The target is CutA1 divalent ion tolerance protein.

Target sequence: MSVVVVFITAPKGKGEEIAGKIIESRLAACANVISGVKSVYWWKGKVERDEEDLIVLKTVEERLDELIEFVKRVHPYEVPEVIAVKVVKGLQEYLVWVENEVREA

Starting nanobody, numbered sequentially rather than by an antibody scheme: QVQLQESGGGLVQAGGSLRLSCAASGNILRLRPMGWYRQAPGKEREFVAAIYGYSVTVYADSVKGRFTISRDNAKNTVYLQMNSLKPEDTAVYYCASLAGKYWGQGTQVTVSS

The predicted pose of the binder on its target:
Amino acid sequence: MSVVVVFITAPKGKGEEIAGKIIESRLAACANVISGVKSVYWWKGKVERDEEDLIVLKTVEERLDELIEFVKRVHPYEVPEVIAVKVVKGLQEYLVWVENEVREA
Amino acid sequence: QVQLQESGGGLVQAGGSLRLSCAASGNILRLRPMGWYRQAPGKEREFVAAIYGYSVTVYADSVKGRFTISRDNAKNTVYLQMNSLKPEDTAVYYCASLAGKYWGQGTQVTVSS
């Protein structure tokens, strides 16, 4: 079972609400919410600039499909940024805690 | 393997109620997200409701306030309580898990005027 970190961008001021729903759904063990994120991106041939919230989740790889599905249903963007990276190494006790909080027996 | 079996469909008059059940094999449904979808003749399958964890629910706008999804982990079963039914709710209703990865066979719901 591999722990992953998942990044989700959200509209300014909506990060905590969305993160709360994800945690209550047992799809992730922990969420950090960072406000004041400056986003720069291509949109219809132009560079756009926005301020957003960033949600940083800790969960396991086996829950990713369910997490992505949930985010698509509750996220205010039609195509939200939801991307994951594997944890190569960490404090073992913390990683075990993450697994236990989202484990489907 | 997860196997899903729907039941509880039938013919009902507009304004009436039905309760659909989805029995699942295996004891791992406790935290697994479960949902209901429906497909009317000639239309694409559409989302109806989902339950995540024990009590986090999401509904399609067309059924909010009329339908309630719930789960009974002791019976390994998910329910869809459908109240104030309309002819537009006529469809085959499917139970699903893991973002639609496992599907039941469907149960017909017909709402007559």

Every structure and outcome here is a computer prediction, and none was measured in a laboratory.

Trial 1 made the mutation P33Y in the binder's CDR1 loop, where Pro33 rested against the target's helical Glu66. Against the current lead, still the starting design, P33Y was predicted to lose on binding. The variant had no reliable docked position, perhaps because a large aromatic ring could not fit where the compact proline had sat.

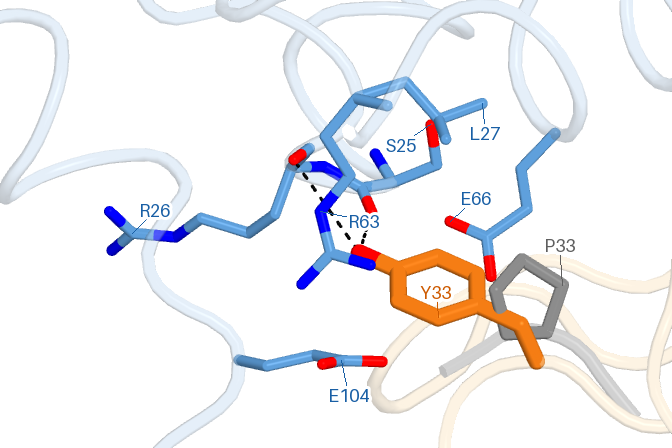
P33Y near the target's Arg63 and Glu66, with the old side chain gray, the new one orange and target residues blue. Only one of the repeated predictions is pictured each time, with dashes for its possible hydrogen bonds; a bond that most other predictions lack is treated as absent in the text.

Trial 2 tested Y52V in CDR2. The binder's Tyr52 lay against the target's Ser25, Glu69 and Phe70 and hydrogen-bonded to Glu69 and Arg73. Placed in the current lead, Y52V shifted predicted binding unfavorably. No convincing complex emerged, plausibly because valine has neither the ring's broad surface nor a hydroxyl for hydrogen bonding.

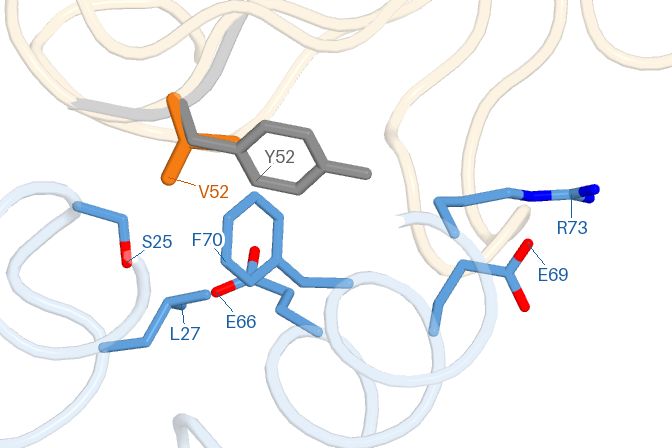
Y52V with the target's Ser25, Glu69, Phe70 and Arg73.

Trial 3 replaced the same tyrosine, with its packing and two hydrogen bonds, by leucine. For the Y52L variant, modelled binding probably deteriorated. Its placement was also uncertain. Leucine restores some of the bulk that valine lacks, so greasy volume alone seemed insufficient at this partly polar site.

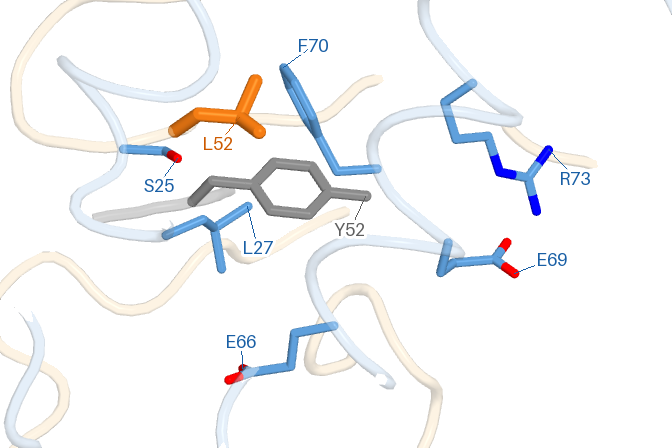
Y52L with the target's Ser25, Glu69, Phe70 and Arg73.

Trial 4 introduced V56I in CDR2, where the binder's Val56 nestled against the target's Glu24, Ser25 and Phe70. Computed binding strength seemed lower than for the current lead, and the variant could not be docked with confidence. Isoleucine adds only one carbon, which suggested a snug fit with little room to spare.

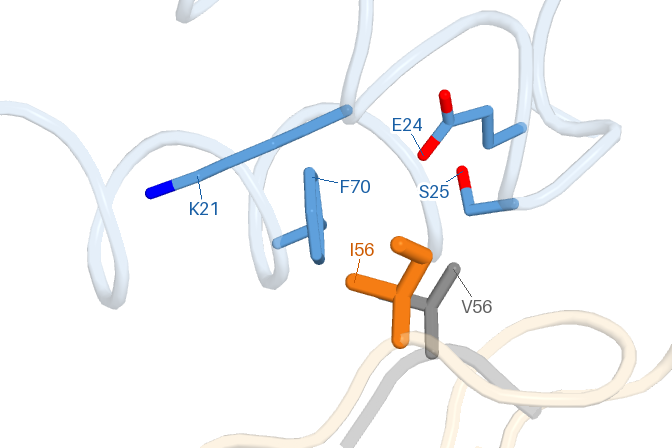
V56I beside the target's Glu24, Ser25 and Phe70.

Trial 5 returned to the binder's Pro33, the neighbor of target Glu66, with P33L. Against the current lead, it was expected to lose on binding. No dependable arrangement was found. As with tyrosine, the larger side chain may have held CDR1 away from the target.

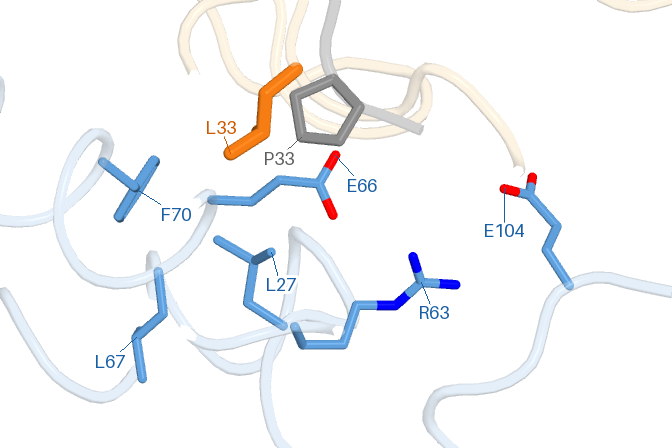
P33L near the target's Leu27, Arg63 and Glu66.

Trial 6 tested Y52T, again replacing the tyrosine that bridged the target's Ser25, Glu69, Phe70 and Arg73. In the current lead, Y52T left predicted binding about where it was, and it was not kept. Thr52 touched Ser25 and Phe70 and hydrogen-bonded to Ser25. Elsewhere, the binder's Val58, Leu98 and Ala99 gained packing on the target's Val74, Phe70 and Asp65, respectively. Binder Leu31 lost its contact with target Arg26, and binder Tyr37 lost its hydrogen bond to target Arg73. Threonine resembles valine in shape, so its hydroxyl probably made the difference, supporting a rearranged interface in which gains offset losses.

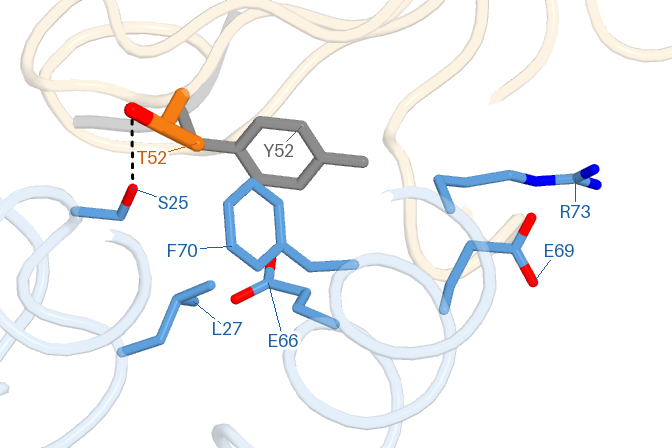
Y52T with the target's Ser25, Glu69, Phe70 and Arg73.

Trial 7 made I28M at a CDR1 position with no persistent target contact. For this variant, predicted binding probably stayed unchanged, and the lead remained the same. Met28 found no steady partner either, although the binder's Tyr52 stopped packing on target Glu69. Exchanging hydrophobic residues outside the contact surface apparently mattered little.

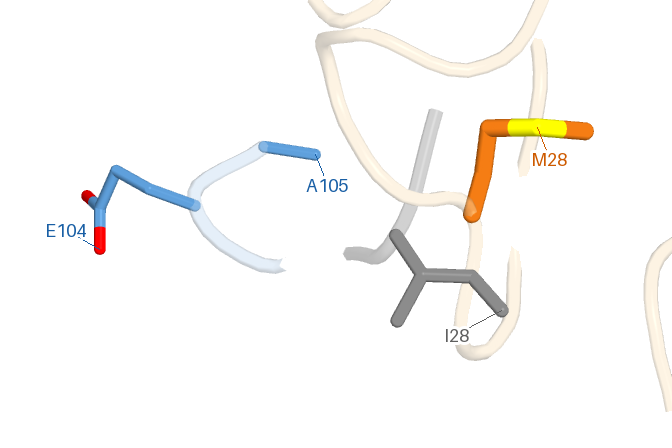
I28M with the target's Glu104 and Ala105.

Trial 8 introduced L98S in CDR3, where Leu98 had no lasting contact with the target. Modelled binding strength seemed higher than for the current lead, so L98S was carried forward. Ser98 hydrogen-bonded to the target's Glu66. The binder's framework residue Tyr37 also gained a hydrogen bond to target Glu69, while Tyr52 lost its packing on that glutamate. A small polar side chain probably suited this acidic helix face better than an unengaged hydrophobic one.

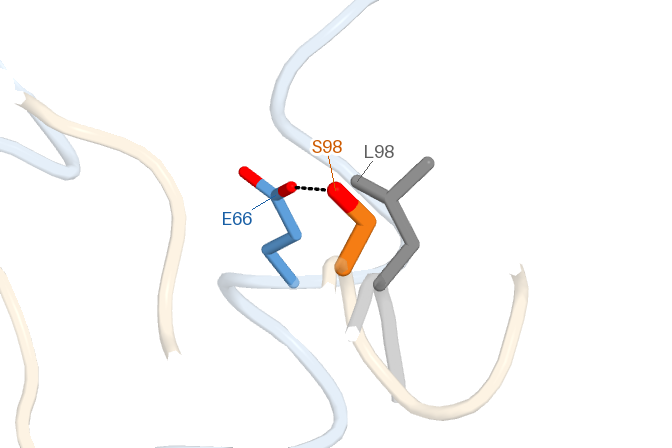
L98S beside the target's Glu66.

Trial 9 tested A99W at the next CDR3 position, where Ala99 sat against the target's Glu66 and Glu69. Against the current lead, now carrying Ser98, A99W was predicted to lose on binding by a wide margin. The variant did not settle into a credible complex. A methyl group can lie close to a helix, whereas tryptophan's double ring probably pushed the surfaces apart.

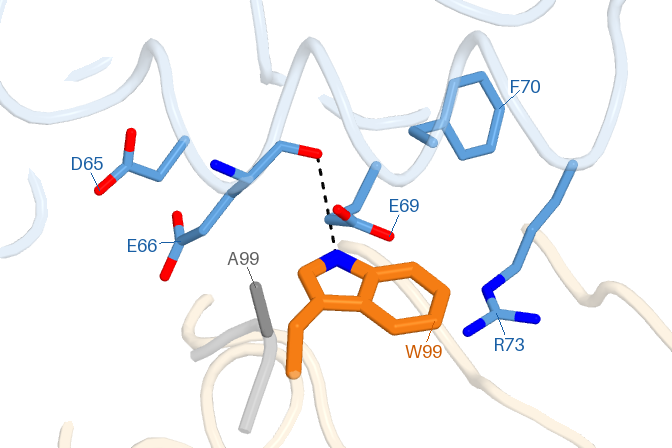
A99W near the target's Asp65, Glu66 and Glu69.

Trial 10 made P33I, replacing the CDR1 proline that still leaned on target Glu66. Placed in the current lead, it shifted computed binding sharply for the worse. No trustworthy binding geometry appeared. Isoleucine branches right next to the backbone, which would be awkward in the narrow space that tyrosine and leucine had already suggested.

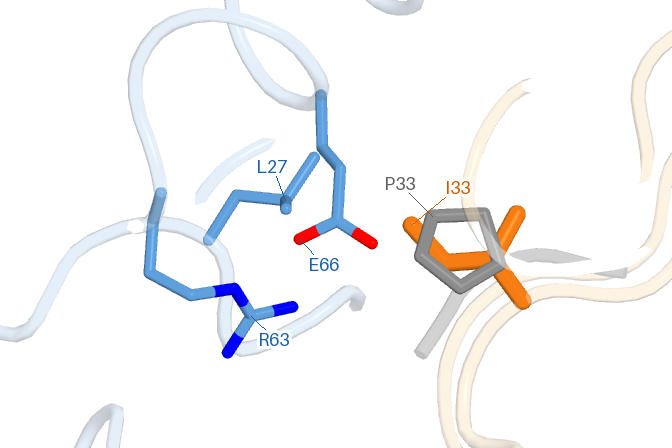
P33I near the target's Leu27, Arg63 and Glu66.

Trial 11 exchanged the same proline beside target Glu66 for alanine. For the P33A variant, predicted binding probably improved, and the mutation joined L98S in the lead. Ala33 kept the packing on Glu66 and added a backbone hydrogen bond to it. Proline has no backbone NH to donate, so alanine likely helped by supplying one while staying small. The binder's Ala99 also reached target Asp65. The hydrogen bond from binder Ser98 to Glu66 disappeared, so that particular bond was evidently dispensable.

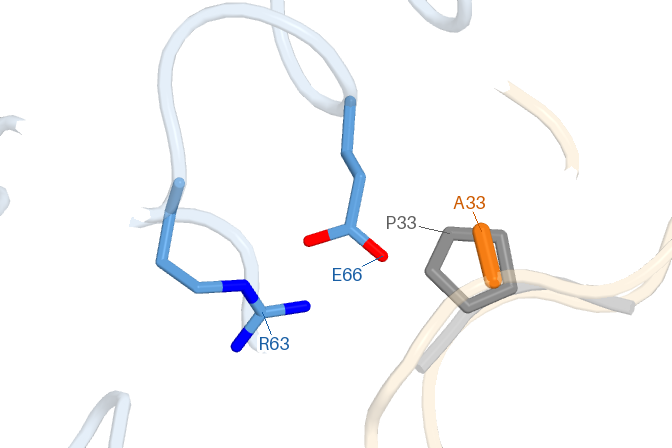
P33A with the target's Arg63 and Glu66.

Trial 12 introduced R30G in CDR1, where Arg30 only grazed Glu104 and Ala105 in the target's terminal loop. Predicted binding strength seemed far higher than for the current lead, and R30G was retained alongside L98S and P33A. Gly30 brushed the same two residues just as lightly, so the contacts did not explain the gain. Glycine permits backbone angles that other residues disfavor and may have let CDR1 take a better shape.

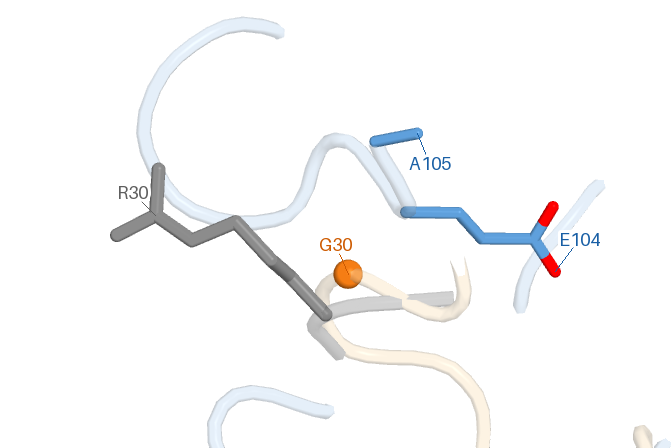
R30G near the target's Glu104 and Ala105.

Trial 13 tested G53E in CDR2, where the backbone of Gly53 hydrogen-bonded to the backbone of the target's Ser25. Against the current lead, G53E was expected to lose heavily on binding. The variant's position on the target was unresolved. Backbone pairing requires a close approach, which glutamate's added bulk may have blocked, and its negative charge may also have suited this glutamate-rich target poorly.

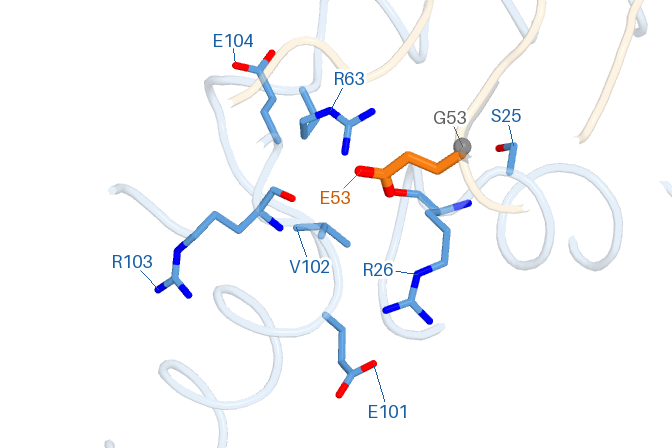
G53E laid onto the earlier design's pose, near the target's Ser25, Arg26 and Glu101.

Trial 14 made Y52K. In the current lead, the binder's Tyr52 packed against the target's Ser25 and Phe70 and hydrogen-bonded to Glu69 and Arg73. The mutation shifted modelled binding very unfavorably, leaving no well-defined complex. Although lysine could in principle pair with Glu69, it would also bring positive charge near Arg73. It lacks the neutral hydroxyl shared by tyrosine and threonine, which may be what this site preferred.

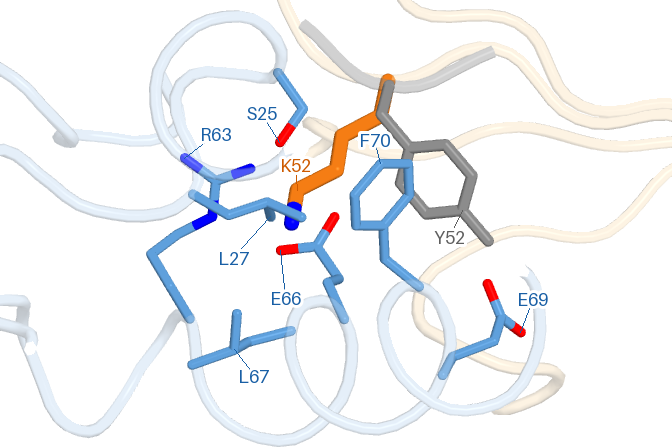
Y52K laid onto the earlier design's pose, near the target's Ser25, Glu69 and Phe70.

Trial 15 introduced A33N, replacing the CDR1 alanine that touched target Glu66 and bonded to it through the backbone. For this variant, computed binding probably deteriorated severely, and no secure placement was found. Asparagine retains the backbone NH and is polar, yet it lost as the bulky hydrophobic residues had. Size therefore looked like the main constraint at position 33.

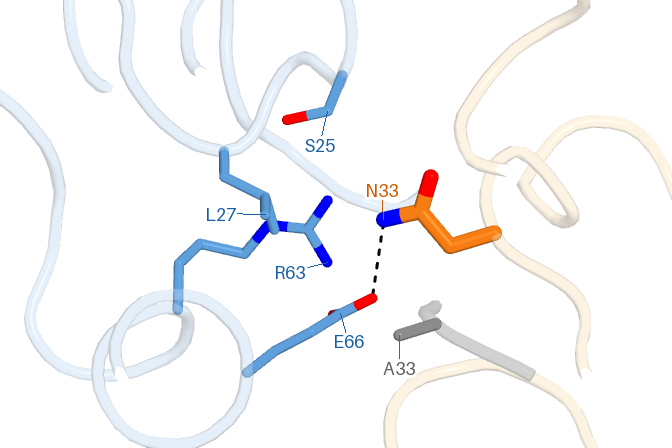
A33N near the target's Leu27, Arg63 and Glu66.

Trial 16 tested G30D, replacing the CDR1 glycine that skimmed the target's Glu104 and Ala105. Predicted binding strength seemed far lower than for the current lead. Asp30 made only a faint contact with Glu104, and the binder's Arg32 lost its packing on that residue. Repulsion between the two acids may have contributed. However, both positive arginine and negative aspartate fared much worse than glycine, which pointed toward a need for flexibility or for no side chain at all.

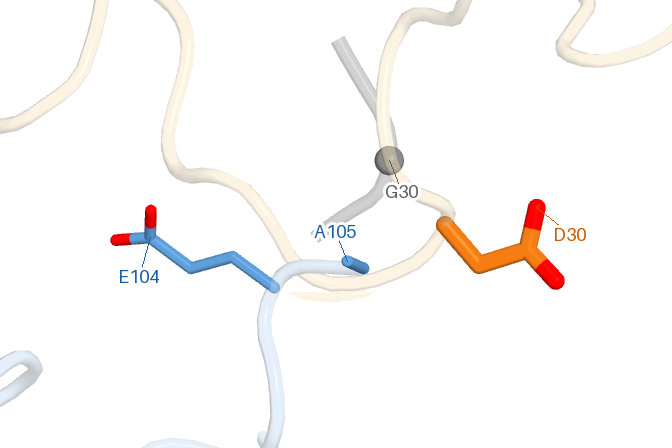
G30D near the target's Glu104 and Ala105.

The best design overall came from trial 12 and combined R30G, P33A and L98S. It had a confidently modelled interface and was predicted to bind far better than the starting nanobody.

Final sequence: QVQLQESGGGLVQAGGSLRLSCAASGNILGLRAMGWYRQAPGKEREFVAAIYGYSVTVYADSVKGRFTISRDNAKNTVYLQMNSLKPEDTAVYYCASSAGKYWGQGTQVTVSS

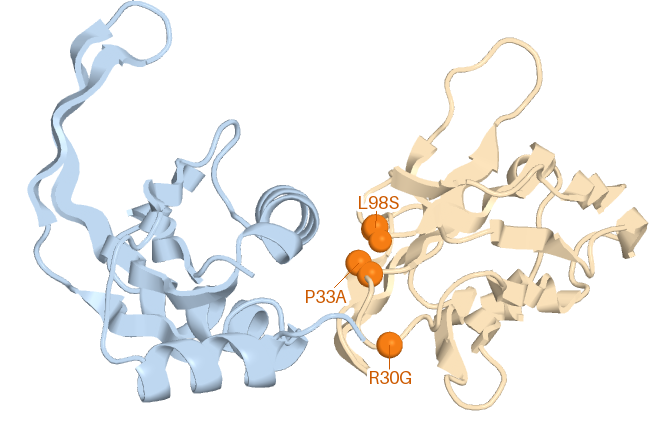
The whole final complex, with the target pale blue, the binder pale orange and the side chains that differ from the start as orange spheres.

The predictions favored a binder that approached this target closely with small residues and anchored itself through hydrogen bonds. Along the target's acidic helix, they favored binder Ala33, with its backbone NH available to Glu66, Ala99 against Asp65, Glu66 and Glu69, and a small polar serine at position 98. Around the target's Ser25 and Phe70, they favored Gly53 for backbone pairing, Val56 for compact packing and a hydroxyl-bearing residue at position 52. Tyrosine there bonded to target Glu69 and Arg73, while threonine did about as well through different contacts. Near the target's terminal loop, they favored glycine at binder position 30.

Other binder positions supported the modelled interface but were never varied. Leu31 packed on the target's Arg26 and Glu104 and made backbone hydrogen bonds to Arg63 and Glu104, while Arg32 formed a salt bridge with Glu104. Tyr37 hydrogen-bonded to target Glu69 and Arg73, Phe47 lay against Arg73, and Val58 touched Phe70 and Arg73.

The predictions argued against added bulk at binder positions 33, 53, 56 and 99, against aliphatic residues or lysine at 52, and against either arginine or aspartate at 30.